A glutamate sits on one helix of the target, its acidic side chain beside the CDR2 loop of a nanobody. The target is a HicB family antitoxin from a type II toxin-antitoxin system of Betaproteobacteria, and the site mixes such acidic residues with hydrophobic ones. Nothing here is measured: every structure and every effect on binding is a computed prediction.

Target sequence: MAKKPKQDEIDPETMAIIEWCIEVEGFLVAGGATQEQAQEHIEEEVEWFTDLYYDGLTPEQAAKEALADPQP

Starting nanobody: QWQLVESGGGLVQAGGSLRLSCTASGFPVSSVVMGWYRQTAGNEREWVAFIIWLETTLYADSVKGRFTISRDNAKNTVYLQMNSLKPEDTAVYYCAALAFVVGDGVGPEYYWGQGTPVTVSS

Co-folded model of the target and the binder:
Amino acid sequence: MAKKPKQDEIDPETMAIIEWCIEVEGFLVAGGATQEQAQEHIEEEVEWFTDLYYDGLTPEQAAKEALADPQP
Amino acid sequence: QWQLVESGGGLVQAGGSLRLSCTASGFPVSSVVMGWYRQTAGNEREWVAFIIWLETTLYADSVKGRFTISRDNAKNTVYLQMNSLKPEDTAVYYCAALAFVVGDGVGPEYYWGQGTPVTVSS
């Protein structure tokens, strides 16, 4: 795990992941999940979604992967 | 119409505590990412804390262990408990809500309150 520089701001990569996850939640809901289901899925499977982020998937692609393999 | 109203700011001595509140209207605070930012004169707003949908919390390094973000869904309110305050915590504190609408194409939109000033004297 890489060390992040100290700052009074959110690390830019961490902010990007948060924003990416917010978009994934939107696409899950558009794809038929309730908002609560989408939020729970992302937060319970955060490592899986983070791997997709680093693999370069867009939020829409990640939502499609999650809907194809539902976990709750 | 979405609104955020902060309160609880004031003057406090170093080592003291304050609790800021942010009451939302127009949306449930549990449905979006909520956060706190702060701003000193002549500088950009800097991030302080986020609380994510299921109460996962994140903090800036400068406030870890001293500040706690929390949420009361029944009151539709987010709090920032600030302990062990330092003069460098002096700022106007802003509540933020981050939301995304599919089809907007730009990423999440930020919504801001009016700010509540905090002064920490030595």

Numbering runs sequentially along each chain, without an antibody scheme, and the glutamate is target E43. Each round alters the incumbent, the best design so far.

Round 1 changes W to H at position 53 in CDR2. The tryptophan lies against target I22, E25, Q39, I42 and E43, with a backbone hydrogen bond to E43. The variant's predicted binding is on par with the incumbent's. Histidine reaches only Q39, I42 and E43, but the pose shifts and binder I52 meets target I18, so gains may offset losses. Tryptophan stays.

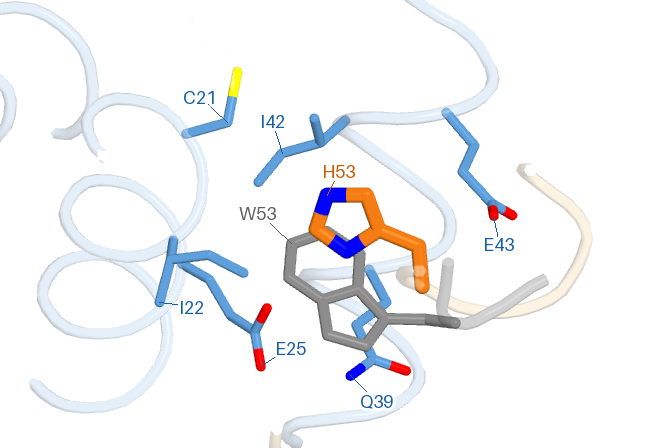
W to H at position 53, with the old side chain gray, the new one orange and target residues, including Q39, I42 and E43, blue. Dashes in these pictures mark polar contacts in a single prediction; the discussion ignores those that don't recur across predictions.

Round 2 changes S to D at position 31 in CDR1, where serine makes backbone hydrogen bonds to target Q35 and Q39. The change doesn't move predicted binding. Aspartate makes the same bonds, probably because they depend little on the side chain. Serine stays.

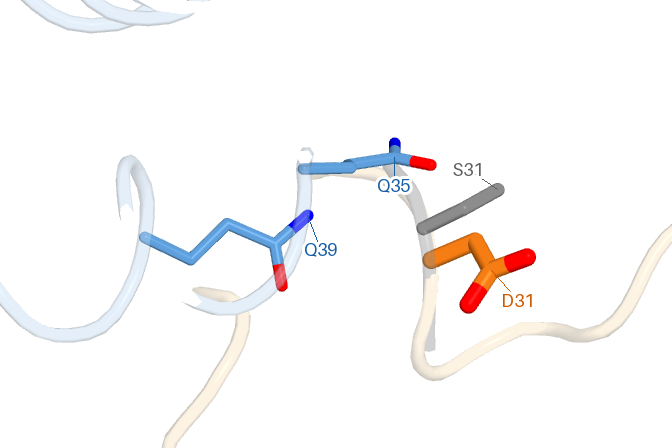
S to D at position 31, with target Q35 and Q39.

Round 3 changes L to R at position 54 in CDR2. The leucine rests on target E40 and E43, with a backbone hydrogen bond to E43. The variant is expected to bind about as well as the incumbent. Arginine keeps that bond and forms salt bridges with both glutamates, but the cost of stripping water from the charges may cancel the benefit. Leucine stays.

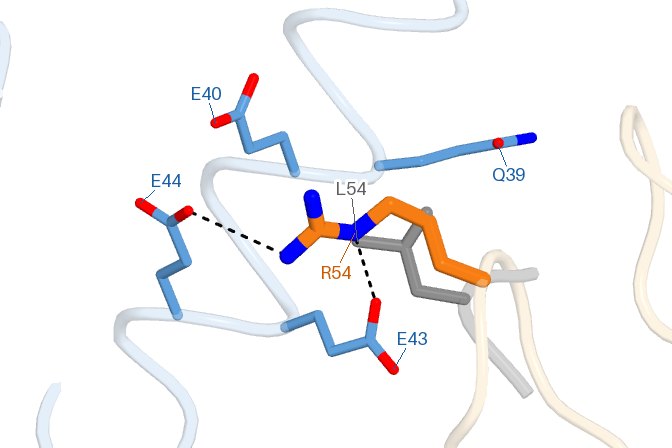
L to R at position 54, with target Q39, E40, E43 and E44.

Round 4 changes W to Y at position 53, replacing the ring that spans target I22, E25, Q39, I42 and E43. The prediction for tyrosine: a better binder than the incumbent. It touches target C21, Q39, I42 and E43, and in a shifted pose binder E55 and T56 gain backbone hydrogen bonds to E43. The loop may settle more favorably around this ring, and the variant becomes the incumbent.

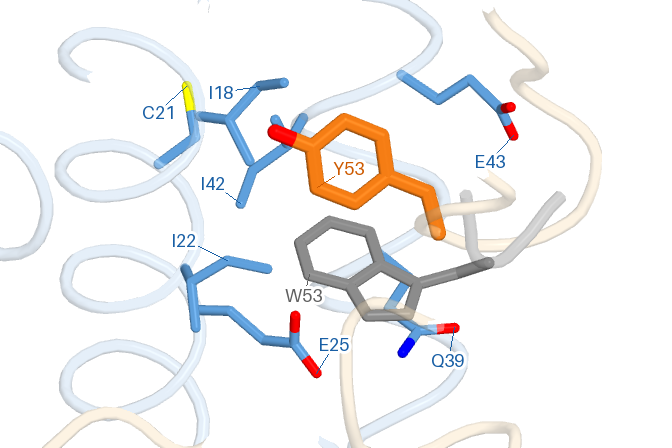
W to Y at position 53, with target residues including C21, Q39, I42 and E43.

Round 5 changes I to L at position 52 in CDR2, where isoleucine now touches target I18. The variant is predicted to show stronger binding than the incumbent. Leucine reaches both I18 and E43, and as the pose moves, binder S31 regains the bonds to target Q35 and Q39 that it loses in round 4. Branching farther from the backbone may suit this space better. Leucine is carried forward.

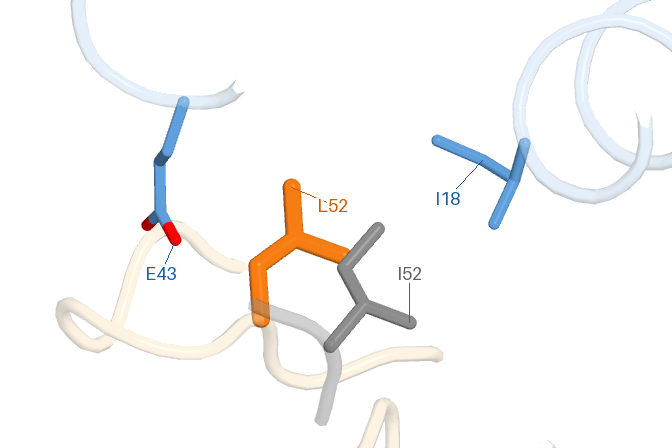
I to L at position 52, with target I18 and E43.

Round 6 makes two CDR3 changes, F to A at position 100 and P to V at position 108. The phenylalanine covers target I22, E25, G26, V29 and Q35, and the proline touches target E19 and I22. Computed binding is stronger than the incumbent's. Alanine retains I22 and E25, valine keeps proline's partners, and binder V106 settles onto target E23 and G26. Less bulk or a freer backbone may let the loop lie closer, but neither change can be credited alone. Both are kept.

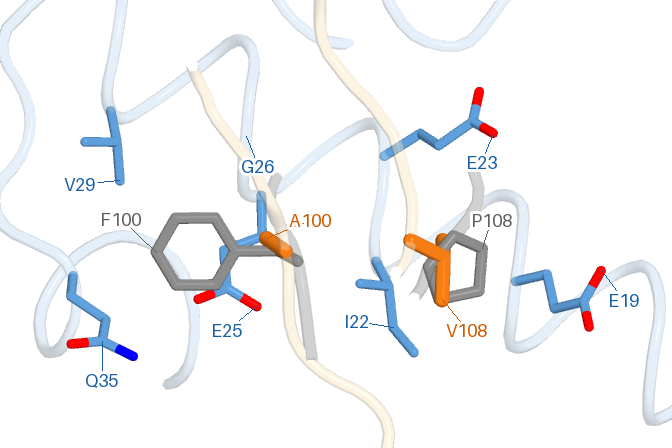
F to A at position 100 and P to V at position 108, with target residues including E19, I22, E25 and G26.

Round 7 changes L to N at position 52, where leucine contacts target I18 and E43. This greatly impairs predicted binding. Asparagine hydrogen bonds to E43 but leaves I18, and binder Y53 loses its bonds to target E25 and E43. A polar contact seems a poor substitute for hydrophobic packing here, and leucine stays.

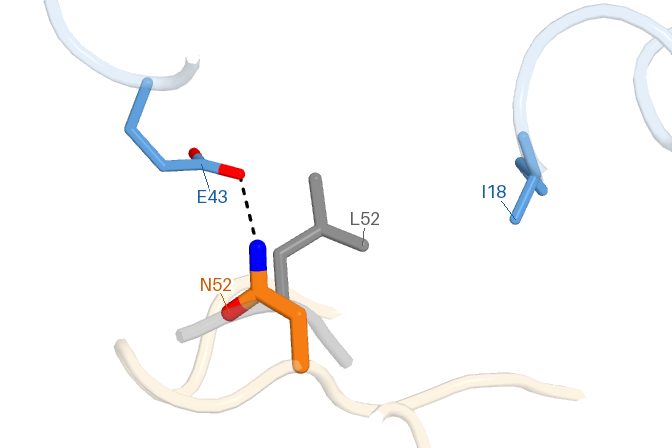
L to N at position 52, with target I18 and E43.

Round 8 changes Y to L at position 59, where the tyrosine only grazes target D11. The variant is expected to bind about as avidly as the incumbent. Leucine has no lasting contact with the target, which suggests that the position contributes little. The incumbent stands.

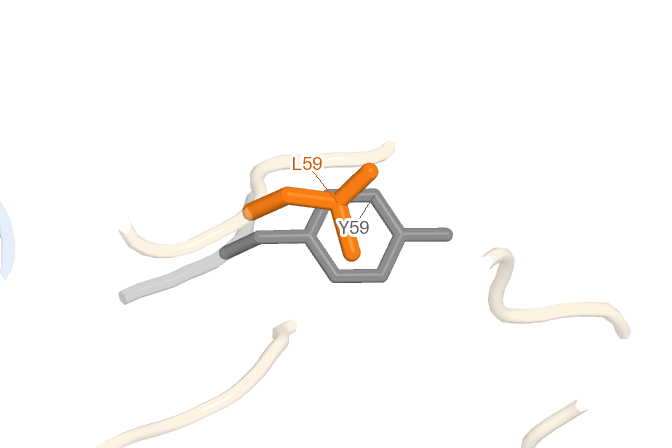
Y to L at position 59, with no target residue near enough to draw.

Round 9 changes L to K at both positions 52 and 54. The first leucine touches target I18 and E43, the second target E40, E43 and E44. The prediction for the pair: a far poorer binder. The pose shifts, leaving binder K52 against target E19 and I22 and salt-bridged to E23, while binder K54 merely brushes E19. Displacement of the loop from E43 is a plausible cause, though this round cannot divide the blame. Neither lysine is kept.

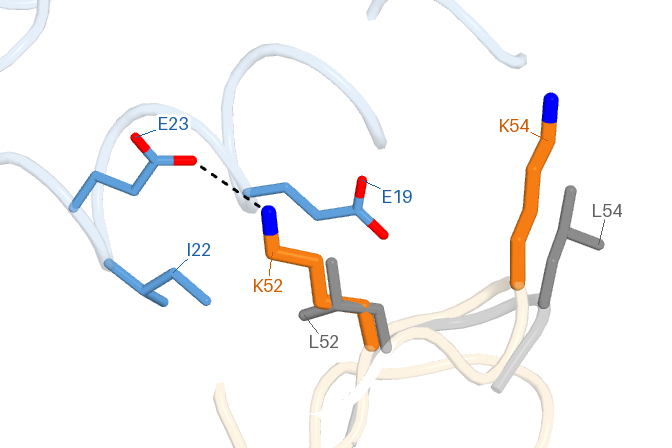
L to K at positions 52 and 54, with the old binder laid onto the new pose beside target E19, I22 and E23.

Round 10 changes E to D at position 55 in CDR2 and Y to R at position 110 in CDR3. The glutamate makes a backbone hydrogen bond to target E43, while the tyrosine lies against target E19 and hydrogen bonds to it. The variant is predicted to show binding on par with the incumbent's. Aspartate preserves the backbone bond and arginine forms a salt bridge with E19, so each may do roughly its predecessor's job. Neither is adopted.

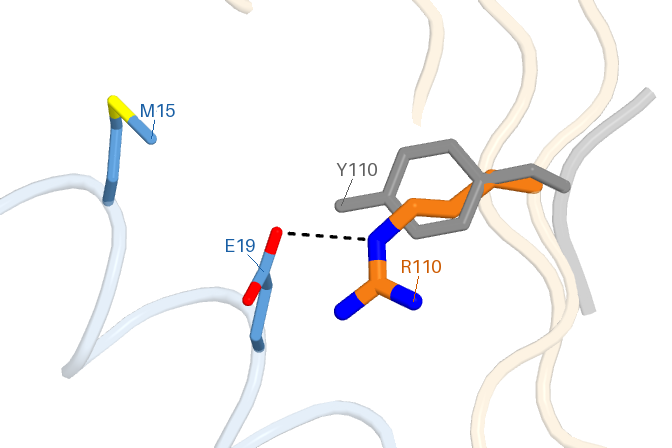
Y to R at position 110, with target M15 and E19.

Round 11 changes T to R at position 56 in CDR2. The threonine sits against target E43, hydrogen bonding to it through both backbone and side chain. Modelled binding is far weaker than the incumbent's. Arginine gives up those contacts and touches target V46 instead. Despite its complementary charge, it is probably too long to reproduce threonine's close fit. Threonine stays.

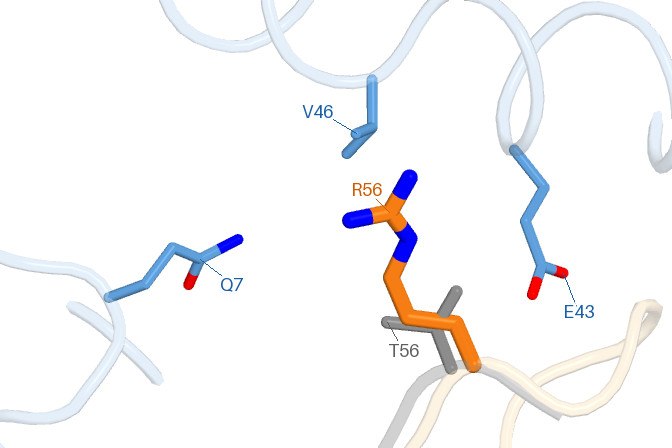
T to R at position 56, with target Q7, E43 and V46.

Round 12 changes L to D at position 54, where leucine lies across target E40, E43 and E44. The change sharply reduces predicted binding. Aspartate hardly reaches E43, and the backbone hydrogen bond to it is gone. Since arginine is tolerated here in an earlier background, repulsion from the glutamates seems a likelier cause than polarity alone. Leucine stays.

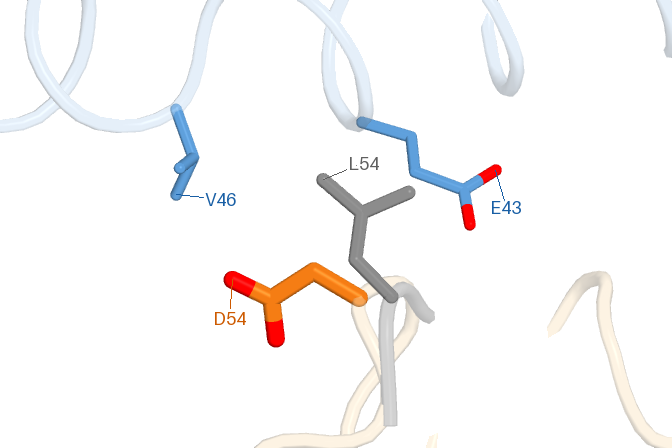
L to D at position 54, with the old binder laid onto the new pose beside target E43 and V46.

Round 13 changes V to P at position 33 in CDR1 and Y to W at position 110. The valine touches target I18 and I22, and the tyrosine hydrogen bonds to target E19. The variant is expected to bind far less avidly than the incumbent. Proline retains only I22, and tryptophan rests on E19 without the hydrogen bond. Either loss could matter, as could proline's constraint on the backbone. Both changes are dropped.

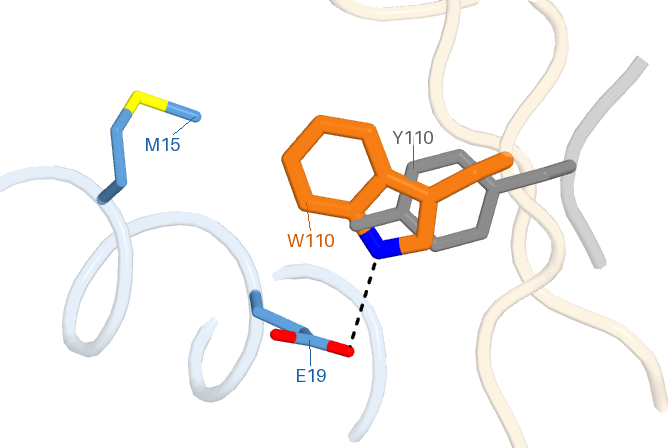
Y to W at position 110, with target M15 and E19.

Round 14 changes L to K at position 52 alone, again replacing the contact with target I18 and E43. The prediction for this lysine: a much poorer binder. No reliable pose emerges, so contacts cannot explain the result, though it fits a preference for a hydrophobic side chain. This change may be enough to account for round 9. Leucine stays.

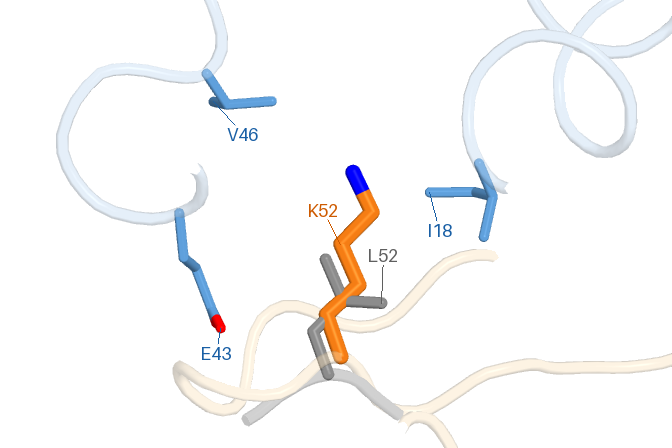
L to K at position 52, with the variant laid onto the earlier design's pose beside target I18, E43 and V46.

Round 15 changes L to N at position 52 and T to Y at position 56. Both old residues contact target E43, and the leucine also meets target I18. The variant is predicted to show far weaker binding. The pose shifts, and neither new residue holds a stable contact with the target. Asparagine is already very costly alone, so the tyrosine's share is unknown. The incumbent stands.

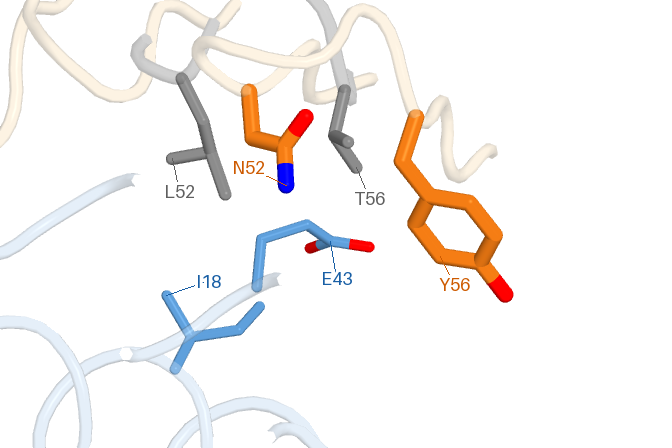
L to N at position 52 and T to Y at position 56, with target I18 and E43.

Round 16 changes Y to W at position 53. The tyrosine now touches target Q39, hydrogen bonds to E25 and makes a backbone hydrogen bond to E43. The variant's predicted binding is stronger than the incumbent's. Tryptophan keeps Q39 and the backbone bond, trades the bond to E25 for packing, and reaches target I42. The preference of round 4 is thus reversed, perhaps because the intervening changes at binder positions 52, 100 and 108 seat the larger ring differently. Tryptophan is kept.

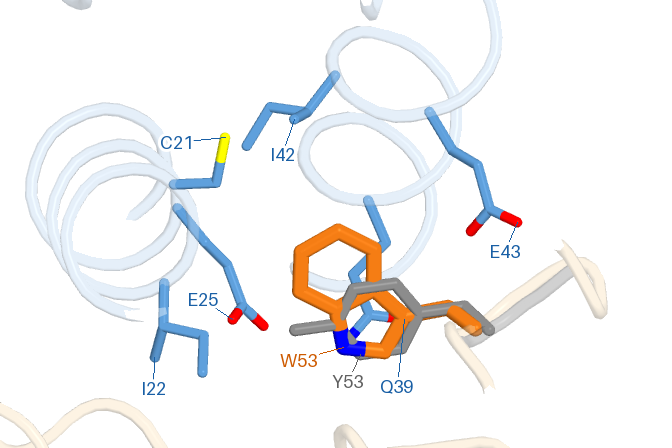
Y to W at position 53, with target residues including E25, Q39, I42 and E43.

The best design overall is this variant, which differs from the start by I to L at position 52, F to A at position 100 and P to V at position 108. It is predicted to bind far better than the start, and its interface is modelled with confidence.

Final nanobody: QWQLVESGGGLVQAGGSLRLSCTASGFPVSSVVMGWYRQTAGNEREWVAFILWLETTLYADSVKGRFTISRDNAKNTVYLQMNSLKPEDTAVYYCAALAAVVGDGVGVEYYWGQGTPVTVSS

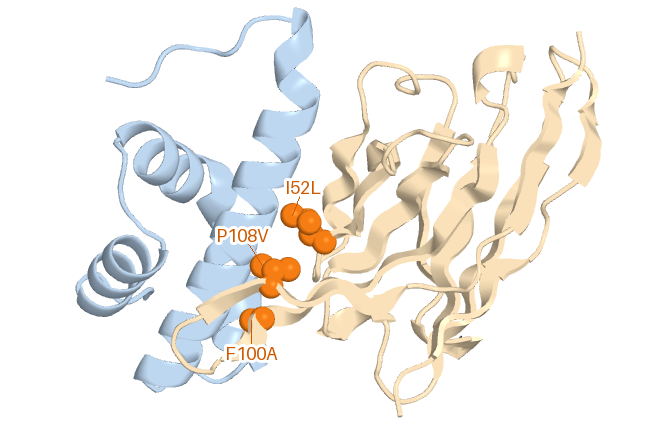
The whole final complex, with the target pale blue, the binder pale orange and the side chains that differ from the start as orange spheres.

The predictions favor a binder whose CDR2 wraps target E43, with backbone hydrogen bonds from positions 53 through 56. Position 52 does best with leucine, which spans target I18 and E43. Position 53 suits a large aromatic ring, with the choice between tyrosine and tryptophan apparently depending on the rest of the binder. Position 54 accepts leucine or arginine, and position 56 favors the short, hydrogen-bonding threonine.

Beside this loop, the favored design covers target T14, M15, I18 and I22 with the hydrophobic binder residues V33, W47, F50, L58 and L98, although most of these are never varied. In CDR3, the predictions prefer alanine at position 100 together with valine at 108, and appear to accept either tyrosine or arginine at 110 as a polar partner for target E19. Binder positions 31 and 59 tolerate the changes tried.

The predictions argue against asparagine or lysine at position 52, an acid at 54, arginine at 56, and proline at 33 combined with tryptophan at 110. Acidic as the site is, no variant that adds a positive side chain improves predicted binding, so close packing and well-placed hydrogen bonds seem to count for more than opposite charge.